Engineer: The target is a UPF0506 domain-containing protein from Schistosoma.

Target sequence: MCSYLTNYTLYFLFLITILLKMNYCCQKLGSPCTGTIFRRCCGALHCEYDMLGAGTCQNCIRSNYACMKNSQCCSKYCKFLVCV

Starting minibinder: MKEIEKLAKKDPKLGQRFMLFIYMRRNGEEPEGSEEEYMEFFREIIEAFKEIGVSPKIIEELYEAYNKRDKEKIAEILLKLA

The predicted pose of the binder on its target:
């Protein structure tokens, strides 16, 4: 009896822990992102920042948004930390 | 941290560019660009910091370095503000 109830409680707590750790998974297209590994974009997606340290994951970064590399920009041209 | 937050509140895109500049410099990297692109970016940053009320002494130091086109001195001062 006690072990049965304890098993459900431990299982539920374990599932909650797993769900909390899923917040460390990469962010999909259109999802919120930051510059941290906890909110990084999946694969070839790039974080398009619209406020300090926060943005949305995009296939490419639009013109006049901040960038670090040419490959991040839709234009493929990152002109001194801003996409052309 | 307070100054970059004020900058980002006034101009979010410029604030994010500044954050990336600081991040790259702290990691020993440098944004690709011409000297004129560097100086234009620094001018935009200095003007924005002046408008948000950064110490007049620091602004004077930044403009003095800017007029000498001393990119490394400007970067040094900006890294201290970040």
């Amino acid at each position: 009896m006690c072990s049965y109830l304890t098993n459900y409680t431990l299982y539920f707590l374990f599932l909650i822990t797993i769900l909390l750790k899923m917040n460390y998974c990469c962010q999909k297209l259109g999802s919120p992102c930051t510059g941290t590994i906890f909110r990084r974009c999946c694969g070839a997606l790039h974080c398009e920042y619209d406020m300090l340290g926060a943005g949305t994951c995009q296939n490419c970064i639009r013109s006049n948004y901040a960038c670090m590399k040419n490959s991040q920009c839709c234009s493929k041209y990152c002109k001194f930390l801003v996409c052309v | 941290m307070k100054e970059i937050e004020k900058l980002a509140k006034k101009d979010p895109k410029l604030g994010q560019r500044f954050m990336l500049f600081i991040y790259m410099r702290r990691n020993g990297e440098e944004p690709e660009g011409s000297e004129e692109e560097y100086m234009e970016f620094f001018r935009e940053i200095i003007e924005a910091f002046k408008e948000i009320g950064v110490s007049p002494k620091i602004i004077e130091e930044l403009y003095e370095a800017y007029n000498k086109r001393d990119k490394e001195k400007i970067a040094e001062i900006l890294l201290k503000l970040a």

Analyst: Every structure, gain, loss and tie discussed here is computed, not measured.

Engineer: Does the binder variant p.Pro31Phe outperform the starting design at binding?

Analyst: No, it is predicted to underperform badly. The binder's loop residue Pro31 rests against target Phe80 and Leu81, and with phenylalanine no reliable complex emerges. Proline's compact ring may both fit there and hold the loop in shape.

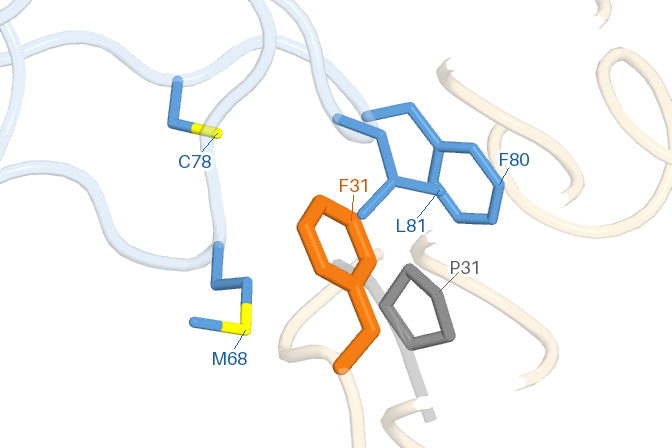
Binder p.Pro31Phe near target Phe80 and Leu81, with the old side chain gray, the new one orange and target residues blue. These views use one predicted model apiece and draw its polar contacts as dashes; the text goes by what most predictions agree on, which may be fewer bonds.

Engineer: How would p.Lys13Leu change engagement with the target?

Analyst: It strengthens predicted engagement and becomes the incumbent. In binder helix 2, Lys13 only grazes target Asn64, whereas leucine packs against target Tyr65, Ala66 and Val82. Covering that hydrophobic patch probably outweighs the contacts that binder Ile4, Ala8 and Met19 lose with target Leu52.

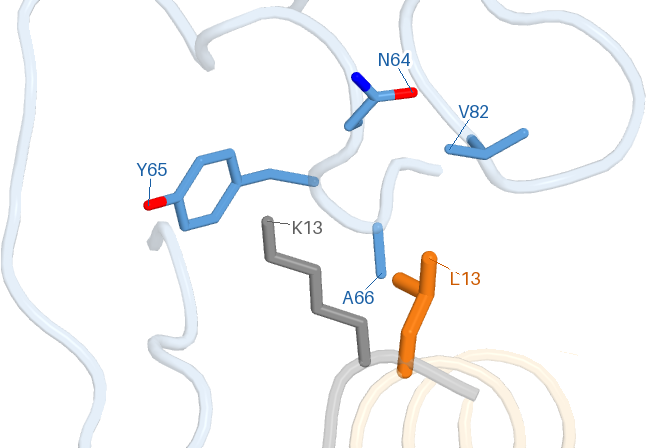
Binder p.Lys13Leu beside target Asn64, Tyr65, Ala66 and Val82.

Engineer: What does p.Leu13Ile do to affinity?

Analyst: It sharply reduces predicted affinity. Isoleucine keeps target Tyr65 and picks up Met51, but loses Ala66 and Val82. The two side chains are similarly hydrophobic, so shape is the likely issue: isoleucine branches closer to the backbone and seems unable to fill the same space.

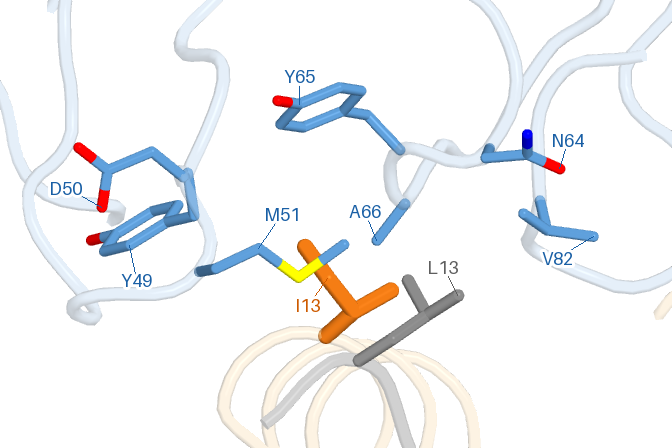
Binder p.Leu13Ile with target Met51, Tyr65, Ala66 and Val82.

Engineer: Tell me what p.Phe41Tyr does to affinity.

Analyst: It leaves computed affinity about the same, so Phe41 stays. This ring in binder helix 3 keeps its contact with target Phe80 and adds Leu81, while binder Glu37 loses Phe80. The extra hydroxyl appears tolerated without offering an advantage.

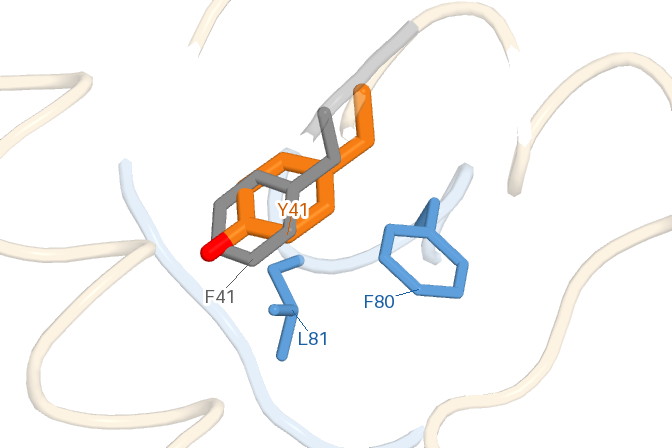
Binder p.Phe41Tyr beside target Phe80 and Leu81.

Engineer: How does p.Gln16Phe/p.Leu20Val/p.Pro31Leu alter recognition of the target?

Analyst: Predicted recognition worsens greatly, with no dependable binding arrangement. In the incumbent, Gln16 touches target Tyr49 and hydrogen-bonds to the Asp50 backbone, Leu20 covers target Ala66, Cys67 and Met68, and Pro31 meets target Phe80 and Leu81. Added bulk, shorter reach or an altered loop could each be responsible.

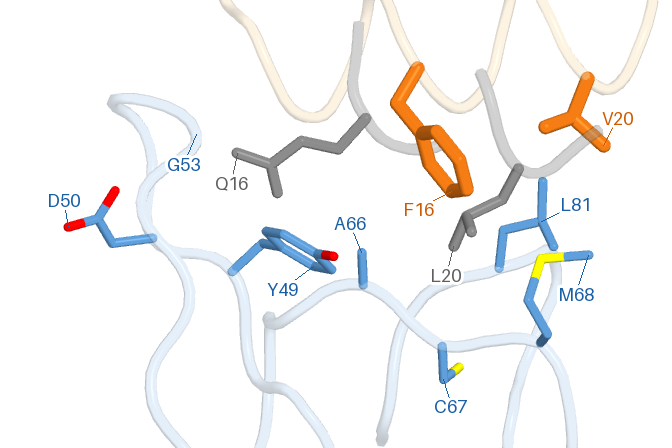
Binder p.Gln16Phe and p.Leu20Val near target Tyr49, Asp50, Ala66 and Met68.

Engineer: Following p.Arg17Trp/p.Met24Lys/p.Glu32Asp, how does the binder compare with the incumbent?

Analyst: It is expected to bind far worse, and its placement is uncertain. Binder Arg17 hydrogen-bonds to the backbone of target Phe80 and lies against Leu81 and Val82, a combination rigid tryptophan may not reproduce. Lysine puts a charge where binder Met24 meets target Met68, and the shortened loop residue Glu32 has only glancing contacts in the incumbent. Their effects cannot be separated.

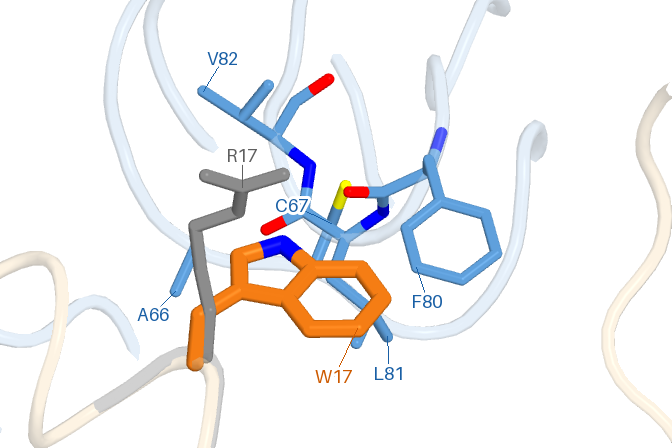
Binder p.Arg17Trp, overlaid on the incumbent's pose, near target Phe80, Leu81 and Val82.

Engineer: Does p.Arg17Ile/p.Tyr23Leu/p.Met24Ile outperform the incumbent?

Analyst: No, it falls far behind in the predictions, without a convincing complex. Isoleucine lacks the hydrogen-bonding side chain of Arg17, and binder Tyr23 and Met24 both normally lean on target Met68. Hydrophobicity alone apparently isn't enough, though no single replacement can be blamed.

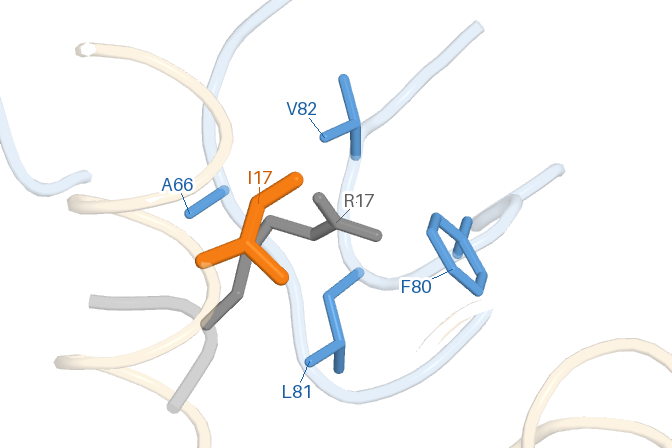
Binder p.Arg17Ile near target Phe80, Leu81 and Val82.

Engineer: How would p.Pro31Asp change engagement?

Analyst: It greatly weakens modelled engagement, leaving no trustworthy pose. Aspartate brings a charge toward the hydrophobic target residues Phe80 and Leu81. Since phenylalanine also fares badly here, the shared cause may be losing proline's shape and backbone restraint.

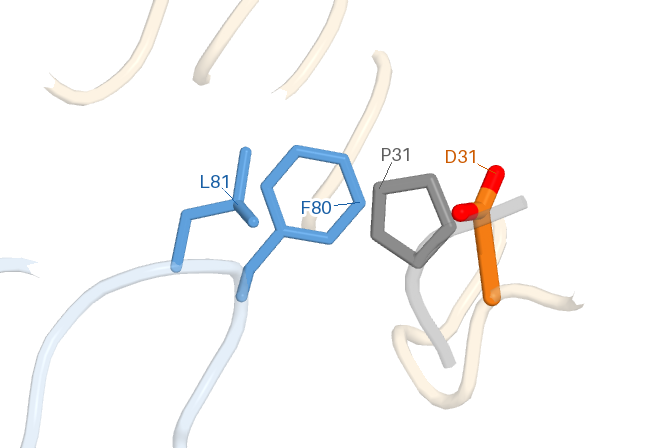
Binder p.Pro31Asp, overlaid on the incumbent's pose, beside target Phe80 and Leu81.

Engineer: What does p.Lys57Glu do to affinity?

Analyst: It leaves predicted affinity essentially alone, and the incumbent stands. Neither residue at this position in binder helix 4 makes lasting contact with the target, which probably explains why reversing the charge matters so little.

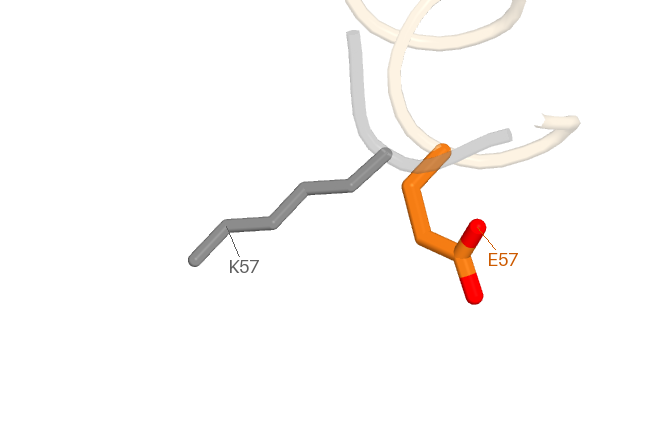
Binder p.Lys57Glu, with no target residue close enough to draw.

Engineer: Tell me what p.Leu13Ile/p.Glu32Arg/p.Glu37Lys does to affinity.

Analyst: It lowers predicted affinity steeply, and no clear docking arrangement remains. Ile13 is already costly alone. The other replacements put positive charge in the binder's loop and at position 37, which borders target Lys79 and Phe80. Repulsion is plausible but is not isolated here.

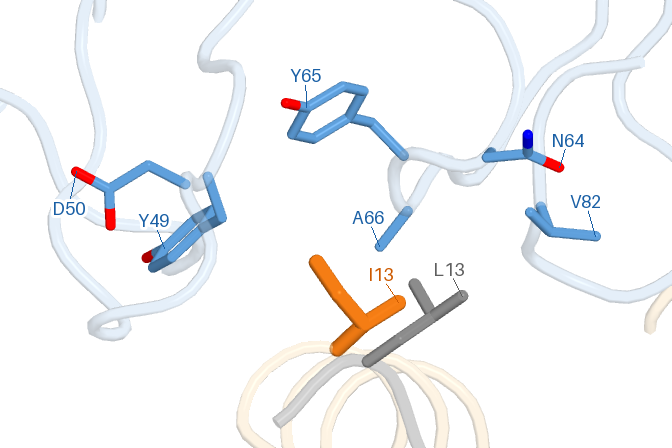
Binder p.Leu13Ile near target Tyr65, Ala66 and Val82.

Engineer: How does p.Gln16Thr alter recognition?

Analyst: Predicted recognition improves, making this the incumbent. Threonine gives up the hydrogen bond to the target's Asp50 backbone, but keeps Tyr49 and adds Ala66. Binder Ile4 and Ala8 regain target Leu52, binder Met19 reaches target Tyr49, and binder Pro12 leaves target Met51. The smaller side chain may let the first two helices settle better.

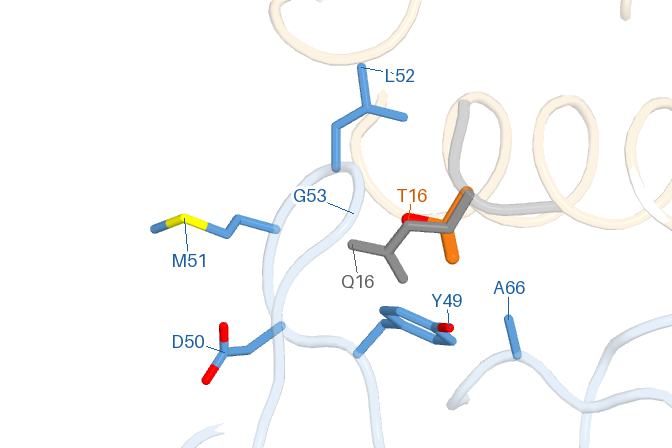
Binder p.Gln16Thr among target Tyr49, Asp50, Leu52 and Ala66.

Engineer: Following p.Glu5Asp/p.Leu20Ala/p.Glu32Lys, how does the binder compare?

Analyst: It is predicted to bind much worse. Alanine only brushes target Met68 and Leu81, where leucine covers Ala66, Cys67 and Met68. Binder Asp5 loses a faint contact with target Leu52, and Ile4 and Ala8 pull away too. Binder Lys32, like the glutamate, just skims target Phe80. Lost packing at position 20 is a reasonable suspect, though it changes in company.

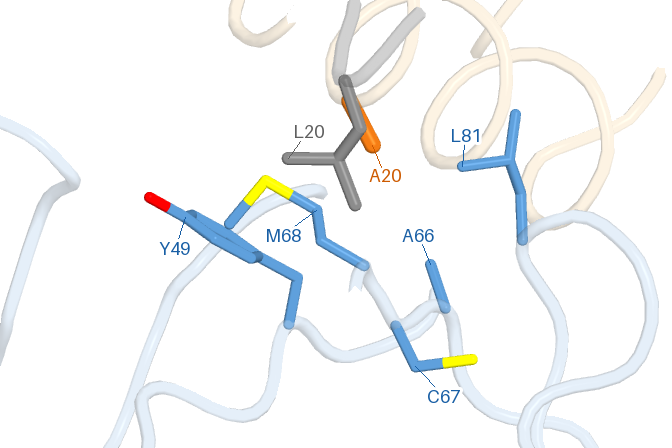
Binder p.Leu20Ala beside target Ala66, Cys67, Met68 and Leu81.

Engineer: Does p.Lys10Tyr/p.Glu37Gln/p.Tyr38Glu outperform the incumbent?

Analyst: Yes, it does in the predictions, and all three replacements carry forward. In helix 3, Gln37 trades contact with target Phe80 for a hydrogen bond to target Tyr77 and packing against Lys79. Binder Glu38 still touches target Phe80, while position 10 stays clear of the target. Binder Phe21 also gains target Phe80 and Leu81, and binder Glu32 reaches target Lys69. The credit belongs to the set.

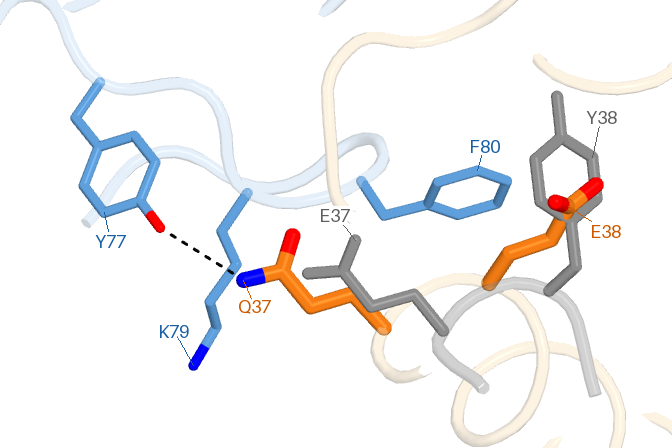
Binder p.Glu37Gln and p.Tyr38Glu beside target Tyr77, Lys79 and Phe80.

Engineer: How would p.Ile4Leu/p.Glu38Tyr/p.Phe41Pro change engagement?

Analyst: It severely weakens predicted engagement, with no credible complex. Proline removes the binder ring lying against target Phe80 and Leu81 and may disrupt helix 3. The other replacements reshape contacts with target Leu52 and Phe80, so the cause remains open.

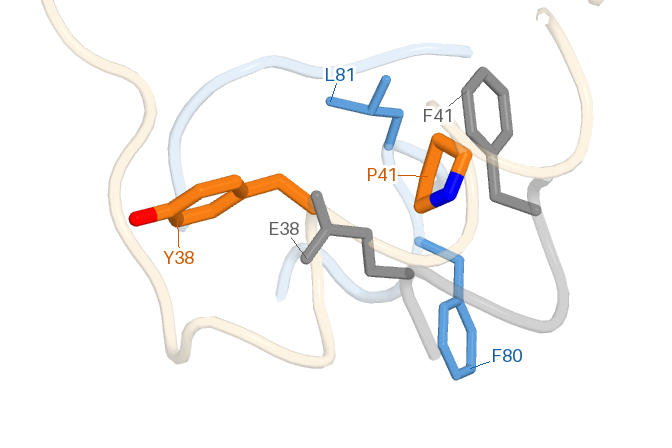
Binder p.Phe41Pro and p.Glu38Tyr near target Phe80 and Leu81.

Engineer: What does p.Thr16Gln/p.Gln37Glu/p.Glu38Tyr do to affinity?

Analyst: It reduces computed affinity by a wide margin. Binder Gln16 recovers its hydrogen bond to target Asp50, but helix 1 leaves target Leu52. Binder Glu37 loses the bond to target Tyr77 and joins Tyr38 against target Phe80. Binder Tyr10 is still present, so it cannot sustain the gains by itself.

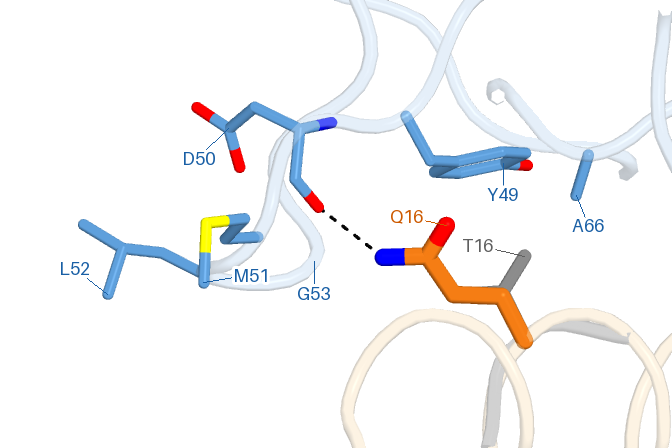
Binder p.Thr16Gln among target Tyr49, Asp50, Leu52 and Ala66.

Engineer: Tell me what p.Glu32Trp does to affinity.

Analyst: It lowers predicted affinity drastically, and the pose becomes unreliable. In this incumbent, Glu32 lies against target Lys69, hydrogen-bonds to both the side chain and backbone of target Asn70, and forms a backbone-to-backbone bond with target Phe80. A bulky indole probably cannot preserve that polar network.

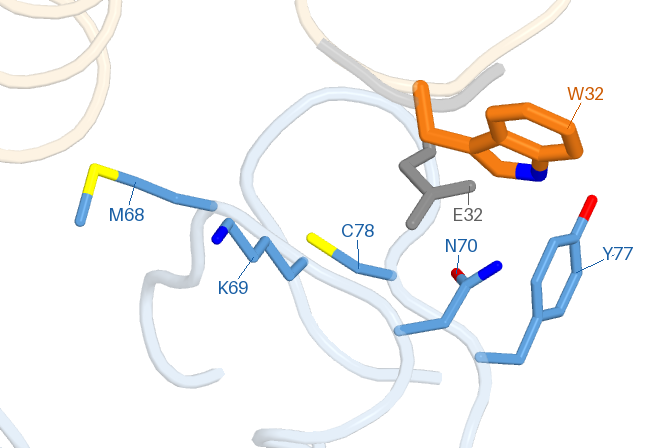
Binder p.Glu32Trp near target Met68, Lys69 and Asn70.

Engineer: How does p.Glu5Asp alone alter recognition?

Analyst: Predicted recognition worsens. Glu5 merely skims target Leu52, yet shortening it also costs the contacts of binder Ile4 and Ala8 with that leucine, and of binder Met19 with target Tyr49. Aspartate is less favorable in helices, so it may unsettle helix 1.

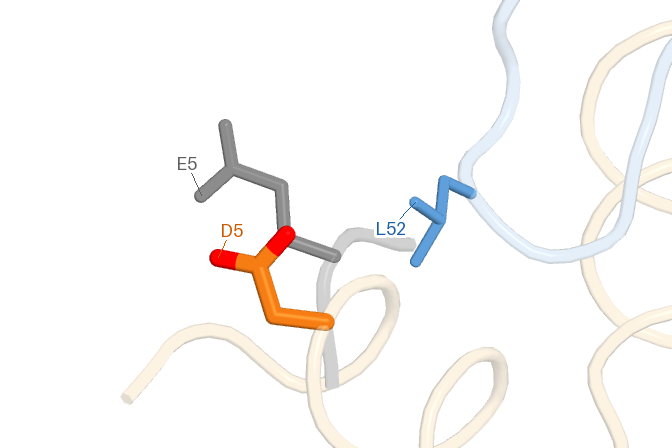
Binder p.Glu5Asp near target Leu52.

Engineer: Following p.Met1Gln, how does the binder compare?

Analyst: It is expected to bind comparably, so Met1 stays. Neither side chain at the binder's N-terminus holds a steady contact with the target.

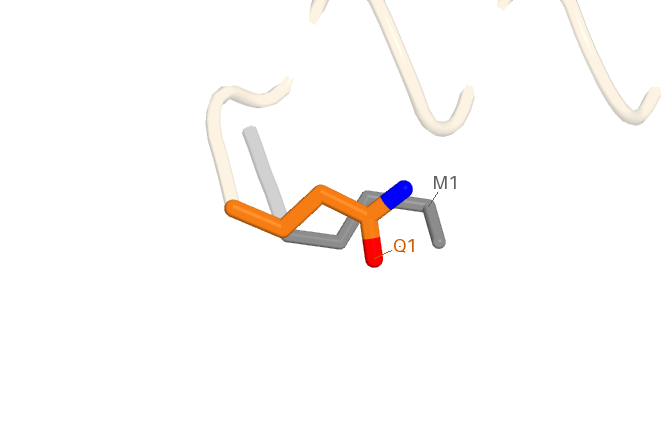
Binder p.Met1Gln, with no target residue close enough to draw.

Engineer: Which design is best overall?

Analyst: The one carrying p.Lys10Tyr/p.Lys13Leu/p.Gln16Thr/p.Glu37Gln/p.Tyr38Glu. It is predicted to bind far better than the start, with a confidently modelled interface.

Its sequence is: MKEIEKLAKYDPLLGTRFMLFIYMRRNGEEPEGSEEQEMEFFREIIEAFKEIGVSPKIIEELYEAYNKRDKEKIAEILLKLA

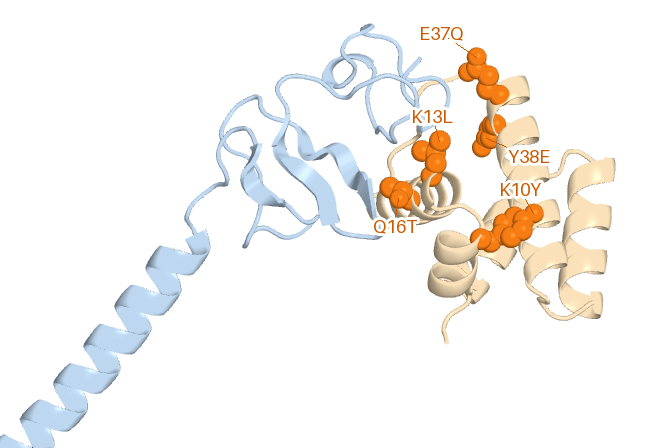
The final complex, with the target pale blue, the binder pale orange and side chains that differ from the start as orange spheres.

Engineer: What does this target want from a binder?

Analyst: The predictions favor closely fitted hydrophobic packing with a few polar anchors. On binder helix 2, that means leucine at 13 against target Tyr65, Ala66 and Val82, and a small threonine at 16 against target Tyr49 and Ala66. Binder Leu20, Tyr23 and Met24 surround target Met68, and Arg17 bonds to the target backbone at Phe80 and Leu81, although these are only changed in combinations. Binder Ile4 and Ala8 cover target Leu52.

Around target Phe80 and Leu81, the predictions favor binder Pro31, with Phe21 and an aromatic ring at 41 alongside. Binder Glu32 supplies hydrogen bonds to target Asn70, and Gln37, favored as part of a set with Glu38 and Tyr10, bonds to target Tyr77.

They argue against isoleucine at binder position 13, replacing Pro31, tryptophan at 32 and aspartate at 5. Binder positions 1 and 57, away from the target, appear tolerant but offer no predicted gain.